Scientist: Which surface of the target does this nanobody cover?

Colleague: It covers a patch of strands and neighbouring loops on a peroxiredoxin, including the chain's C-terminal tail. All structures and binding changes here are computed predictions, with nothing measured.

Scientist: The target sequence is: MKPLYTAHALASGEGRDGTARTNDGKLDVTLSSPQELGGTGEGTNPEQLFAAGYAACFHSALRLVGRKERADLTDSAVAAKVHLGHLDTAGFGLAAELEIALPALDLATAEALVAKAHQICPYSNATRGNITVDIKILEYAA

The starting binder, numbered sequentially rather than by an antibody scheme, is: DVQLVESGGGLVQPGGSLRLSCAASESILTIFFLAWYRQGPGEQRELVAVINLLGGTHYADSVKGRFTISRDNAKNMVYLLMSNLRPEDTAVYYCNRASYSPWGQGTQVTVSS

Folding the sequences together gives this model.
């Protein structure tokens, strides 16, 4: 793979109570464990960064495929949930859920578009075959 | 998991207004899409409005400009403000997390003179 773009980031300090910053300063965050895990919750965490990155990446892929197919993406949105848990083999793992709103499209068209976005999205390609990624599309009618 | 209970329905004259309320049993900060649906007599249930966690909205064409969906995350409430009501708006109205949870009992709105 030849790189088209390279982002640089440094994490330092007290780990999950430390800092993370890109070399250009465009991402500059204080980290803390969430209150659910006994932390202060005053900073962000790697799971939030992964969730925000995946949601943004998938939405971008969805809009790219949608432009190619001239699909109406009015009011489109992507939500991501990222779960942190223990692995049976020791260590920690992630799982993700994506919830997709495509209210201007019928369900069959939305499913086809989402499937194509899932094939080109870098986060989807990085996670495929390794962690569970469930995708749910918002339904218009019951 | 989350229970959603609708209220605020009633009988109203054409041109009138109502505000429907939806109370959640737990925090809605983890529910990204919340929606109002309606089902008229002999009709299938249809989407009326959707609101996401960041305040983005979508409306069915039949209600655009007349209805406003909102959410109050601190109070775990979703609202539907209905204005300029018409007889064809008569339906049982349901609040749901985009068809992922069981349907509640709904709240009846009847628009009649």
């Amino acid at each position: 793979m030849k790189p088209l773009y390279t982002a640089h980031a440094l994490a330092s300090g007290e780990g999950r109570d430390g800092t993370a910053r890109t070399n250009d300063g465009k991402l500059d965050v204080t980290l803390s464990s969430p209150q659910e895990l006994g932390g202060t919750g005053e900073g962000t965490n790697p799971e939030q960064l992964f969730a925000a990155g995946y949601a943004a990446c998938f939405h971008s892929a969805l809009r790219l495929v949608g432009r190619k197919e001239r699909a109406d993406l009015t009011d489109s949105a992507v939500a991501a949930k990222v779960h942190l848990g223990h692995l049976d083999t020791a260590g920690f793992g992630l799982a993700a859920e994506l919830e997709i709103a495509l209210p201007a499209l019928d369900l069959a068209t939305a499913e086809a578009l989402v499937a194509k976005a899932h094939q080109i999205c870098p986060y989807s390609n990085a996670t495929r075959g390794n962690i569970t990624v469930d995708i749910k599309i918002l339904e218009y009618a019951a | 998991d989350v229970q959603l209970v609708e209220s605020g329905g009633g009988l109203v004259q054409p041109g009138g207004s109502l505000r429907l309320s939806c109370a959640a049993s737990e925090s809605i900060l983890t529910i990204f899409f919340l929606a109002w649906y309606r089902q008229g007599p002999g009709e299938q249930r249809e989407l009326v409005a959707v609101i996401n966690l960041l305040g983005g909205t979508h409306y069915a064409d039949s209600v655009k400009g007349r209805f406003t969906i909102s959410r109050d995350n601190a109070k775990n409430m979703v609202y539907l403000l209905m204005s300029n009501l018409r007889p064809e708006d008569t339906a049982v109205y349901y609040c749901n997390r985009a068809s992922y949870s069981p349907w509640g009992q709904g709240t009846q709105v009847t628009v009649s003179s």

How do they meet?

Colleague: In CDR1, binder Phe32 rests on target Ala79, while binder Phe33 covers target Ala77, Ala79, Glu99, Ala101 and Leu138. CDR2 reaches target Asp75 and Pro103, CDR3 meets target Lys136 and Leu138, and the framework holds the tail.

Scientist: Taking that binder as the reference, what does Phe33Ile + Ser99Tyr + Tyr100Arg do?

Colleague: Predicted binding is far weaker, with no reliable placement on the target. The mutations remove the binder's Phe33 ring, enlarge its Ser99 beside target Glu139, and put a positive charge where its Tyr100 meets target Lys136. Any of these could contribute.

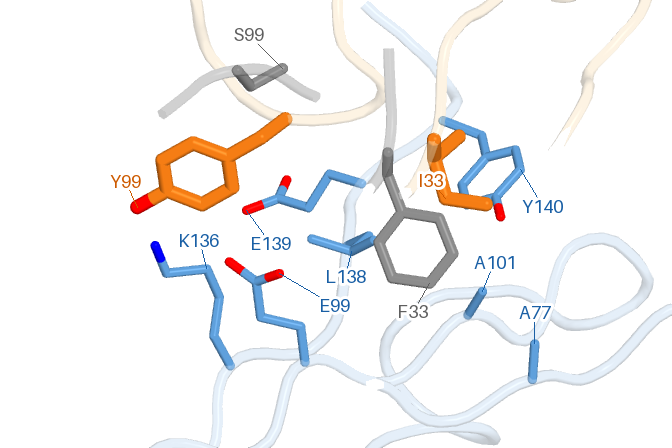
Phe33Ile + Ser99Tyr near target Ala77, Leu138 and Glu139, with old side chains gray, new ones orange and target residues blue. These views use one predicted model apiece and draw its polar contacts as dashes; the text goes by what most predictions agree on, which may be fewer bonds.

Scientist: What about Phe32Leu + Ala98Pro?

Colleague: Predicted affinity increases, making this the reference. Binder Leu32 still touches target Ala79, while binder position 98 in CDR3 switches from target Leu138 to Tyr140. That tyrosine also gains a backbone hydrogen bond from binder Tyr37 and contact with binder His58. A better grip on the tail may outweigh lost packing against target Glu99 and Lys136, though neither mutation can be credited alone.

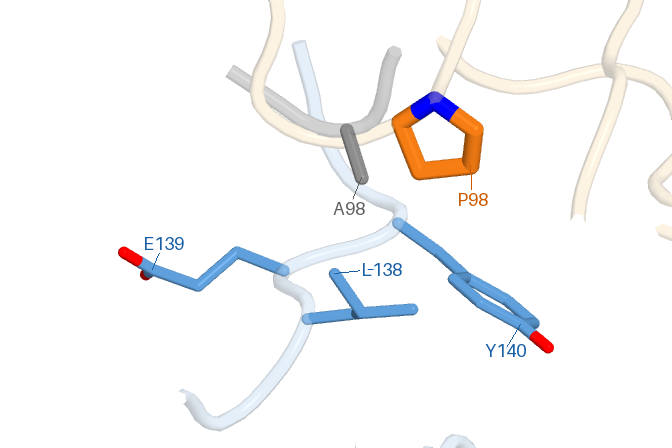
Ala98Pro beside target Leu138, Glu139 and Tyr140.

Scientist: And Thr57Trp + His58Tyr + Ser99Met?

Colleague: Predicted affinity decreases sharply, and the binder's position becomes uncertain. In the reference, binder His58 hydrogen-bonds to target Asp75, and binder Ser99 to the backbone of target Glu139. Three larger side chains may disrupt those bonds.

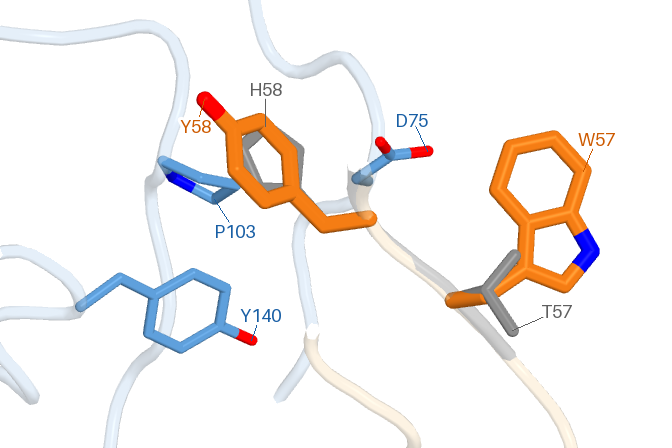
His58Tyr + Thr57Trp overlaid on the earlier pose, near target Asp75, Pro103 and Tyr140.

Scientist: What happens with His58Arg?

Colleague: On this reference, predicted binding is much weaker, and no dependable complex emerges. Binder His58 lies against target Asp75, Pro103 and Tyr140. Arginine could in principle pair with the aspartate, so these contacts don't explain the loss.

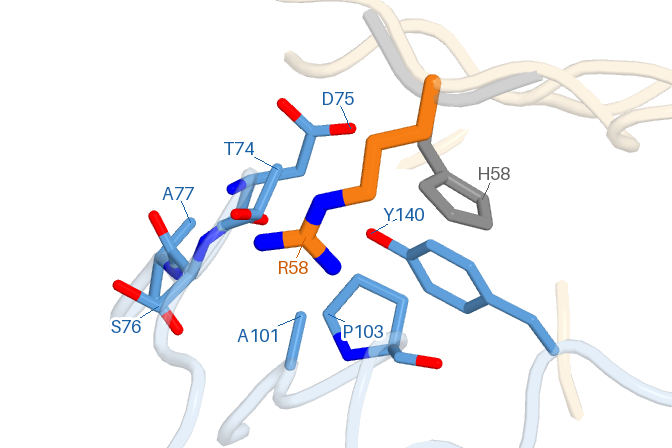
His58Arg overlaid on the earlier pose, near target Asp75, Pro103 and Tyr140.

Scientist: How does Phe33Ile fare alone?

Colleague: Predicted binding is weaker, with no trustworthy pose. Binder Phe33 spans target Ala77, Ala79, Ala101 and Leu138. Alanines offer a shallow hydrophobic surface, which a broad ring probably covers better than branched isoleucine.

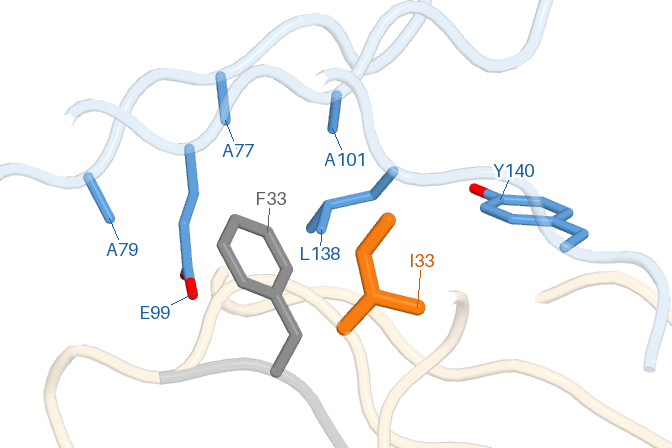
Phe33Ile facing target Ala77, Ala79, Ala101 and Leu138.

Scientist: What does Leu32His do?

Colleague: It makes predicted binding stronger and joins the reference. Binder His32 keeps the contact with target Ala79, reaches target Lys81 and hydrogen-bonds to target Glu99. A polar ring seems to suit this charged rim, offering a bond that leucine's side chain cannot make.

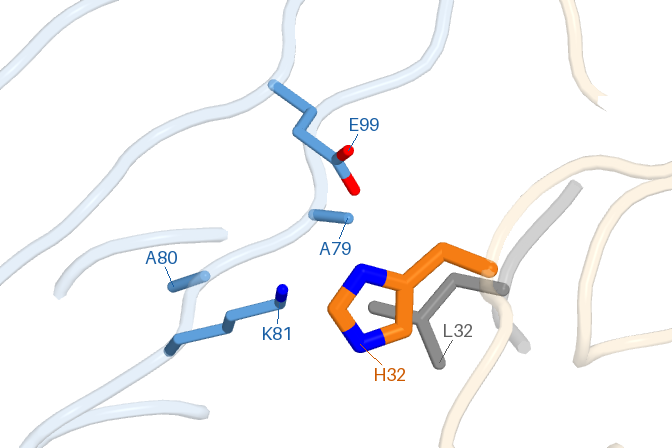
Leu32His beside target Ala79, Lys81 and Glu99.

Scientist: And His58Arg on this reference?

Colleague: Predicted affinity increases, and the mutation is carried forward. Binder Arg58 replaces the hydrogen bond to target Asp75 with a salt bridge, still touching target Pro103 and Tyr140. Elsewhere, binder Phe33 reaches target Tyr140, binder Ser99 meets target Leu138, and binder Tyr100 hydrogen-bonds to target Glu99. Only binder position 32 differs from the earlier arginine design, so the benefit apparently depends on how the rest of the binder sits.

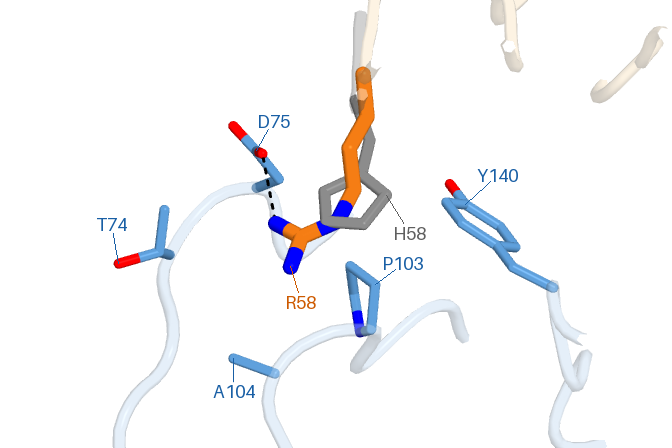
His58Arg beside target Asp75, Pro103 and Tyr140.

Scientist: What about Phe33Leu + Thr57Val + Pro98Ser?

Colleague: Predicted affinity decreases steeply, leaving no settled arrangement. Binder Phe33 and Pro98 both touch target Tyr140, whereas binder Thr57 has no consistent partner. Lost packing around that tyrosine is plausible, but the mutations aren't separated.

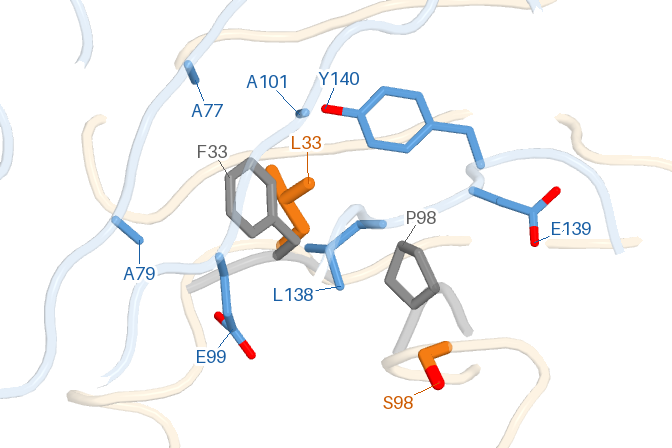
Phe33Leu + Pro98Ser overlaid on the earlier pose, near target Ala77, Leu138 and Tyr140.

Scientist: And Phe33Gly + Asn52Asp + Thr57Ile?

Colleague: This design has far weaker predicted binding and cannot be placed reliably. Glycine removes the ring covering the target's hydrophobic patch. Binder Asn52 only grazes target Ala77, but aspartate there adds a charge that may be costly to bury.

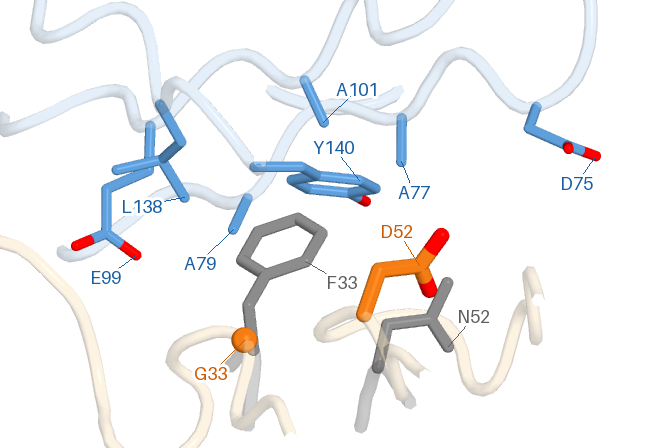
Phe33Gly + Asn52Asp overlaid on the earlier pose, near target Asp75, Ala77 and Ala101.

Scientist: What comes of Tyr100Asn?

Colleague: Predicted affinity decreases greatly. Binder Tyr100 hydrogen-bonds to target Glu99 and leans on target Lys136; asparagine, probably too short, keeps neither contact. Binder Phe33 also loses target Tyr140, and binder Ser99 loses target Leu138, suggesting a wider loosening.

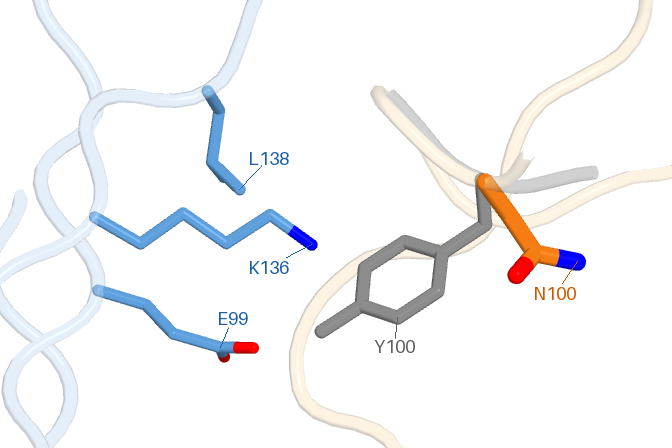
Tyr100Asn near target Glu99, Lys136 and Leu138.

Scientist: How does His32Pro + Thr57His compare?

Colleague: Predicted binding is essentially unchanged, so the reference stays. Binder Pro32 keeps target Ala79 but gives up target Lys81 and Glu99, while binder His57 just brushes target Asp75. The hydrogen bond from binder His32 thus looks dispensable here, unless the mutations offset each other.

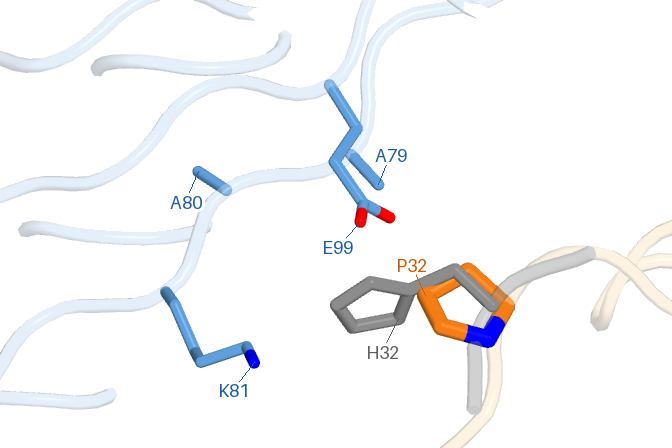
His32Pro beside target Ala79, Lys81 and Glu99.

Scientist: What does Val50Phe do?

Colleague: Predicted binding becomes far weaker. Either side chain at this CDR2 position touches target Tyr140, but with phenylalanine, binder Phe33 and Arg58 both lose that tyrosine. The larger ring probably crowds out its neighbours.

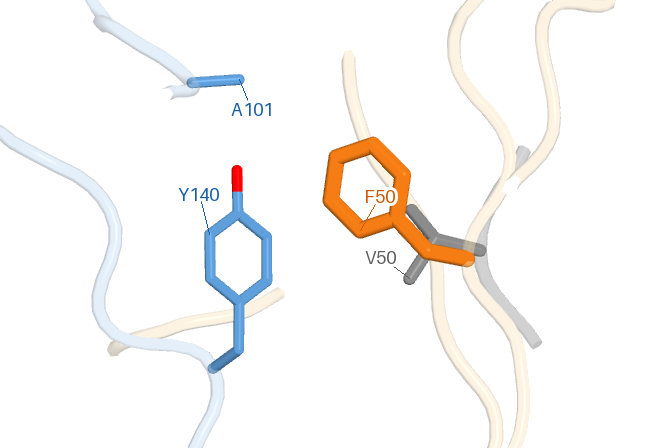
Val50Phe beside target Ala101 and Tyr140.

Scientist: And Ser99Trp?

Colleague: There is a large decrease in predicted affinity, with no convincing pose. Binder Ser99 nestles against target Leu138 and hydrogen-bonds to the backbone of target Glu139. Tryptophan is probably too bulky for so close an approach.

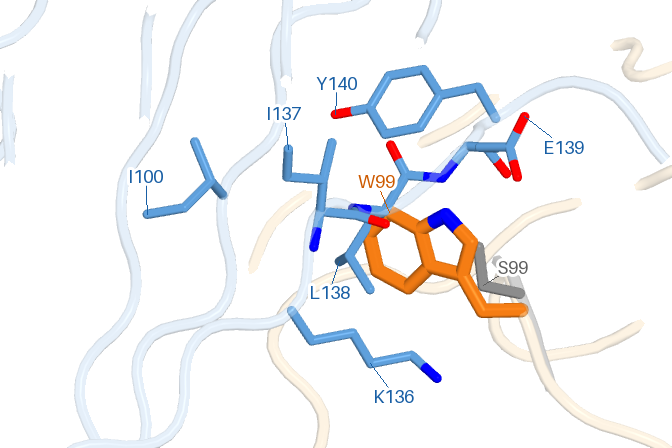
Ser99Trp overlaid on the earlier pose, near target Ile137, Leu138 and Glu139.

Scientist: What about His32Pro + Thr57Leu + Ser101Lys?

Colleague: Predicted binding is stronger, and this design becomes the reference. Binder Pro32 retains only target Ala79, binder Leu57 skims target Asp75, and binder Lys101, like the serine before it, has no lasting contact. Binder Ser99 loses target Leu138, and binder Tyr100 loses target Glu99 and Lys136. The contacts don't explain the gain, and no single mutation can claim it.

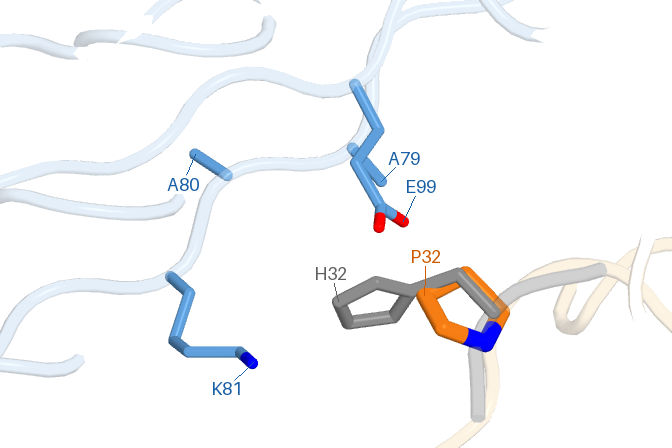
His32Pro near target Ala79, Lys81 and Glu99.

Scientist: How does Pro32Leu + Leu57His + Ser99Asn fare?

Colleague: Predicted affinity decreases sharply, and the docking is uncertain. Asparagine may disturb the bond from binder Ser99 to the backbone of target Glu139. The design also restores the binder's earlier unfavorable pairing of Leu32 with Arg58, so the cause remains open.

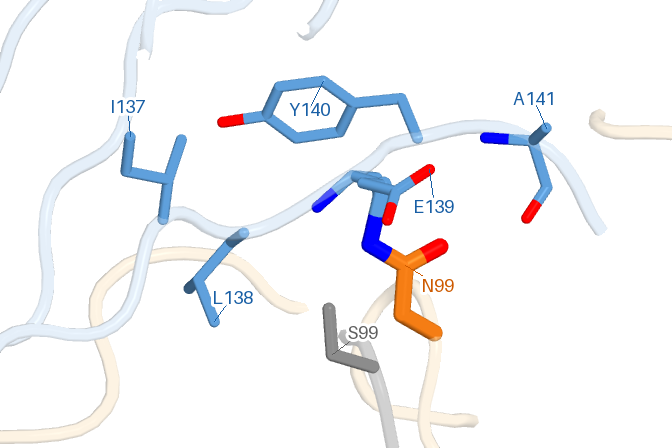
Ser99Asn beside target Leu138, Glu139 and Tyr140.

Scientist: And Phe33Met?

Colleague: Much weaker binding is predicted, without a well-defined complex. Binder Phe33 contacts target Ala77, Ala101, Leu138 and Tyr140. Methionine is hydrophobic too, so the ring's flat, rigid shape probably matters.

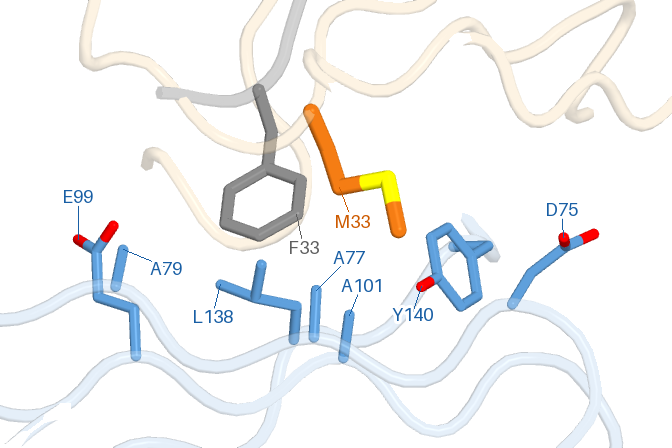
Phe33Met facing target Ala77, Ala101, Leu138 and Tyr140.

Scientist: What does Pro32Phe + Val50Tyr + Arg58Asn do?

Colleague: Predicted affinity decreases, so the reference stands. Binder Phe32 still meets target Ala79. Binder Tyr50 keeps target Tyr140, reaches target Pro103 and hydrogen-bonds to target Asp75. Binder Asn58 also bonds to that aspartate, but lacks arginine's salt bridge and packing. CDR3 gains contacts, including a salt bridge from binder Arg97 to target Glu99, yet binder Phe33 loses target Tyr140 and binder Trp103 loses target Ala142. The losses apparently outweigh the gains.

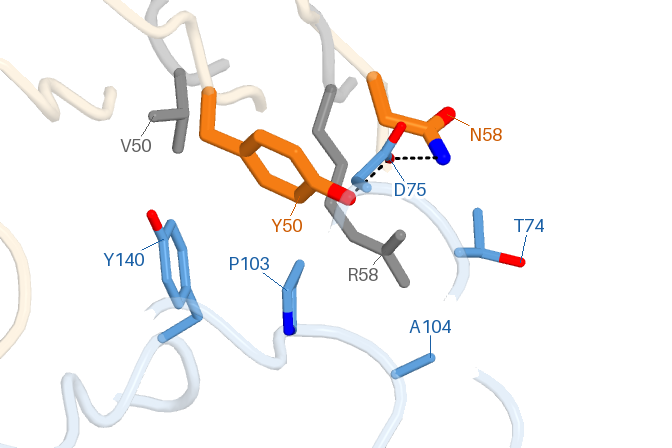
Arg58Asn + Val50Tyr near target Asp75, Pro103 and Tyr140.

Scientist: Which design is best overall?

Colleague: The one carrying Phe32Pro + Thr57Leu + His58Arg + Ala98Pro + Ser101Lys relative to the start. Its predicted binding is far stronger than the starting binder's, and its interface is modelled with confidence. Its sequence is: DVQLVESGGGLVQPGGSLRLSCAASESILTIPFLAWYRQGPGEQRELVAVINLLGGLRYADSVKGRFTISRDNAKNMVYLLMSNLRPEDTAVYYCNRPSYKPWGQGTQVTVSS

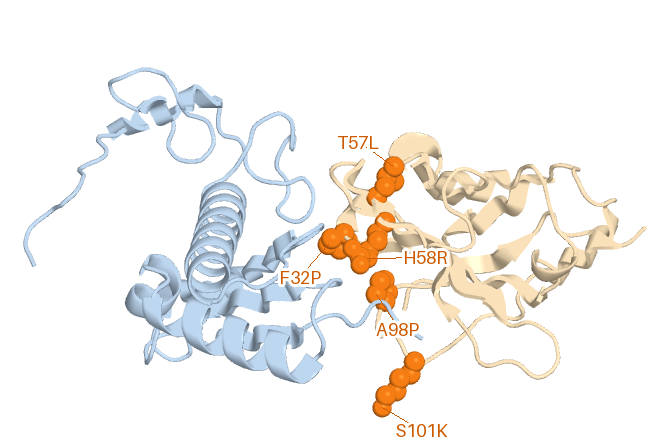
The whole final complex, with the target pale blue, the binder pale orange and side chains that differ from the start as orange spheres.

Scientist: So what does this target want from a binder?

Colleague: The predictions favor surrounding target Tyr140 with binder Phe33, Leu47, Val50, Arg58 and Pro98. The binder's framework supports this, with Tyr37 bonding to that tyrosine's backbone, and Arg45 and Trp103 resting on target Ala142.

On the binder, they favor phenylalanine at 33 over the alanine-rich patch, compact valine at 50, and small, polar serine at 99 against the backbone of target Glu139. Binder Arg58 suits target Asp75, though not in the designs with binder Leu32. Otherwise binder position 32 accepts varied side chains against target Ala79, while binder positions 57 and 101 make little or no contact.

They disfavor replacing the binder's Phe33 ring with an aliphatic side chain, adding bulk at its positions 50 or 99, and shortening its Tyr100 to asparagine, at least while that tyrosine touches the target. Above all, they favor keeping the packing around target Tyr140 intact over adding contacts at its expense.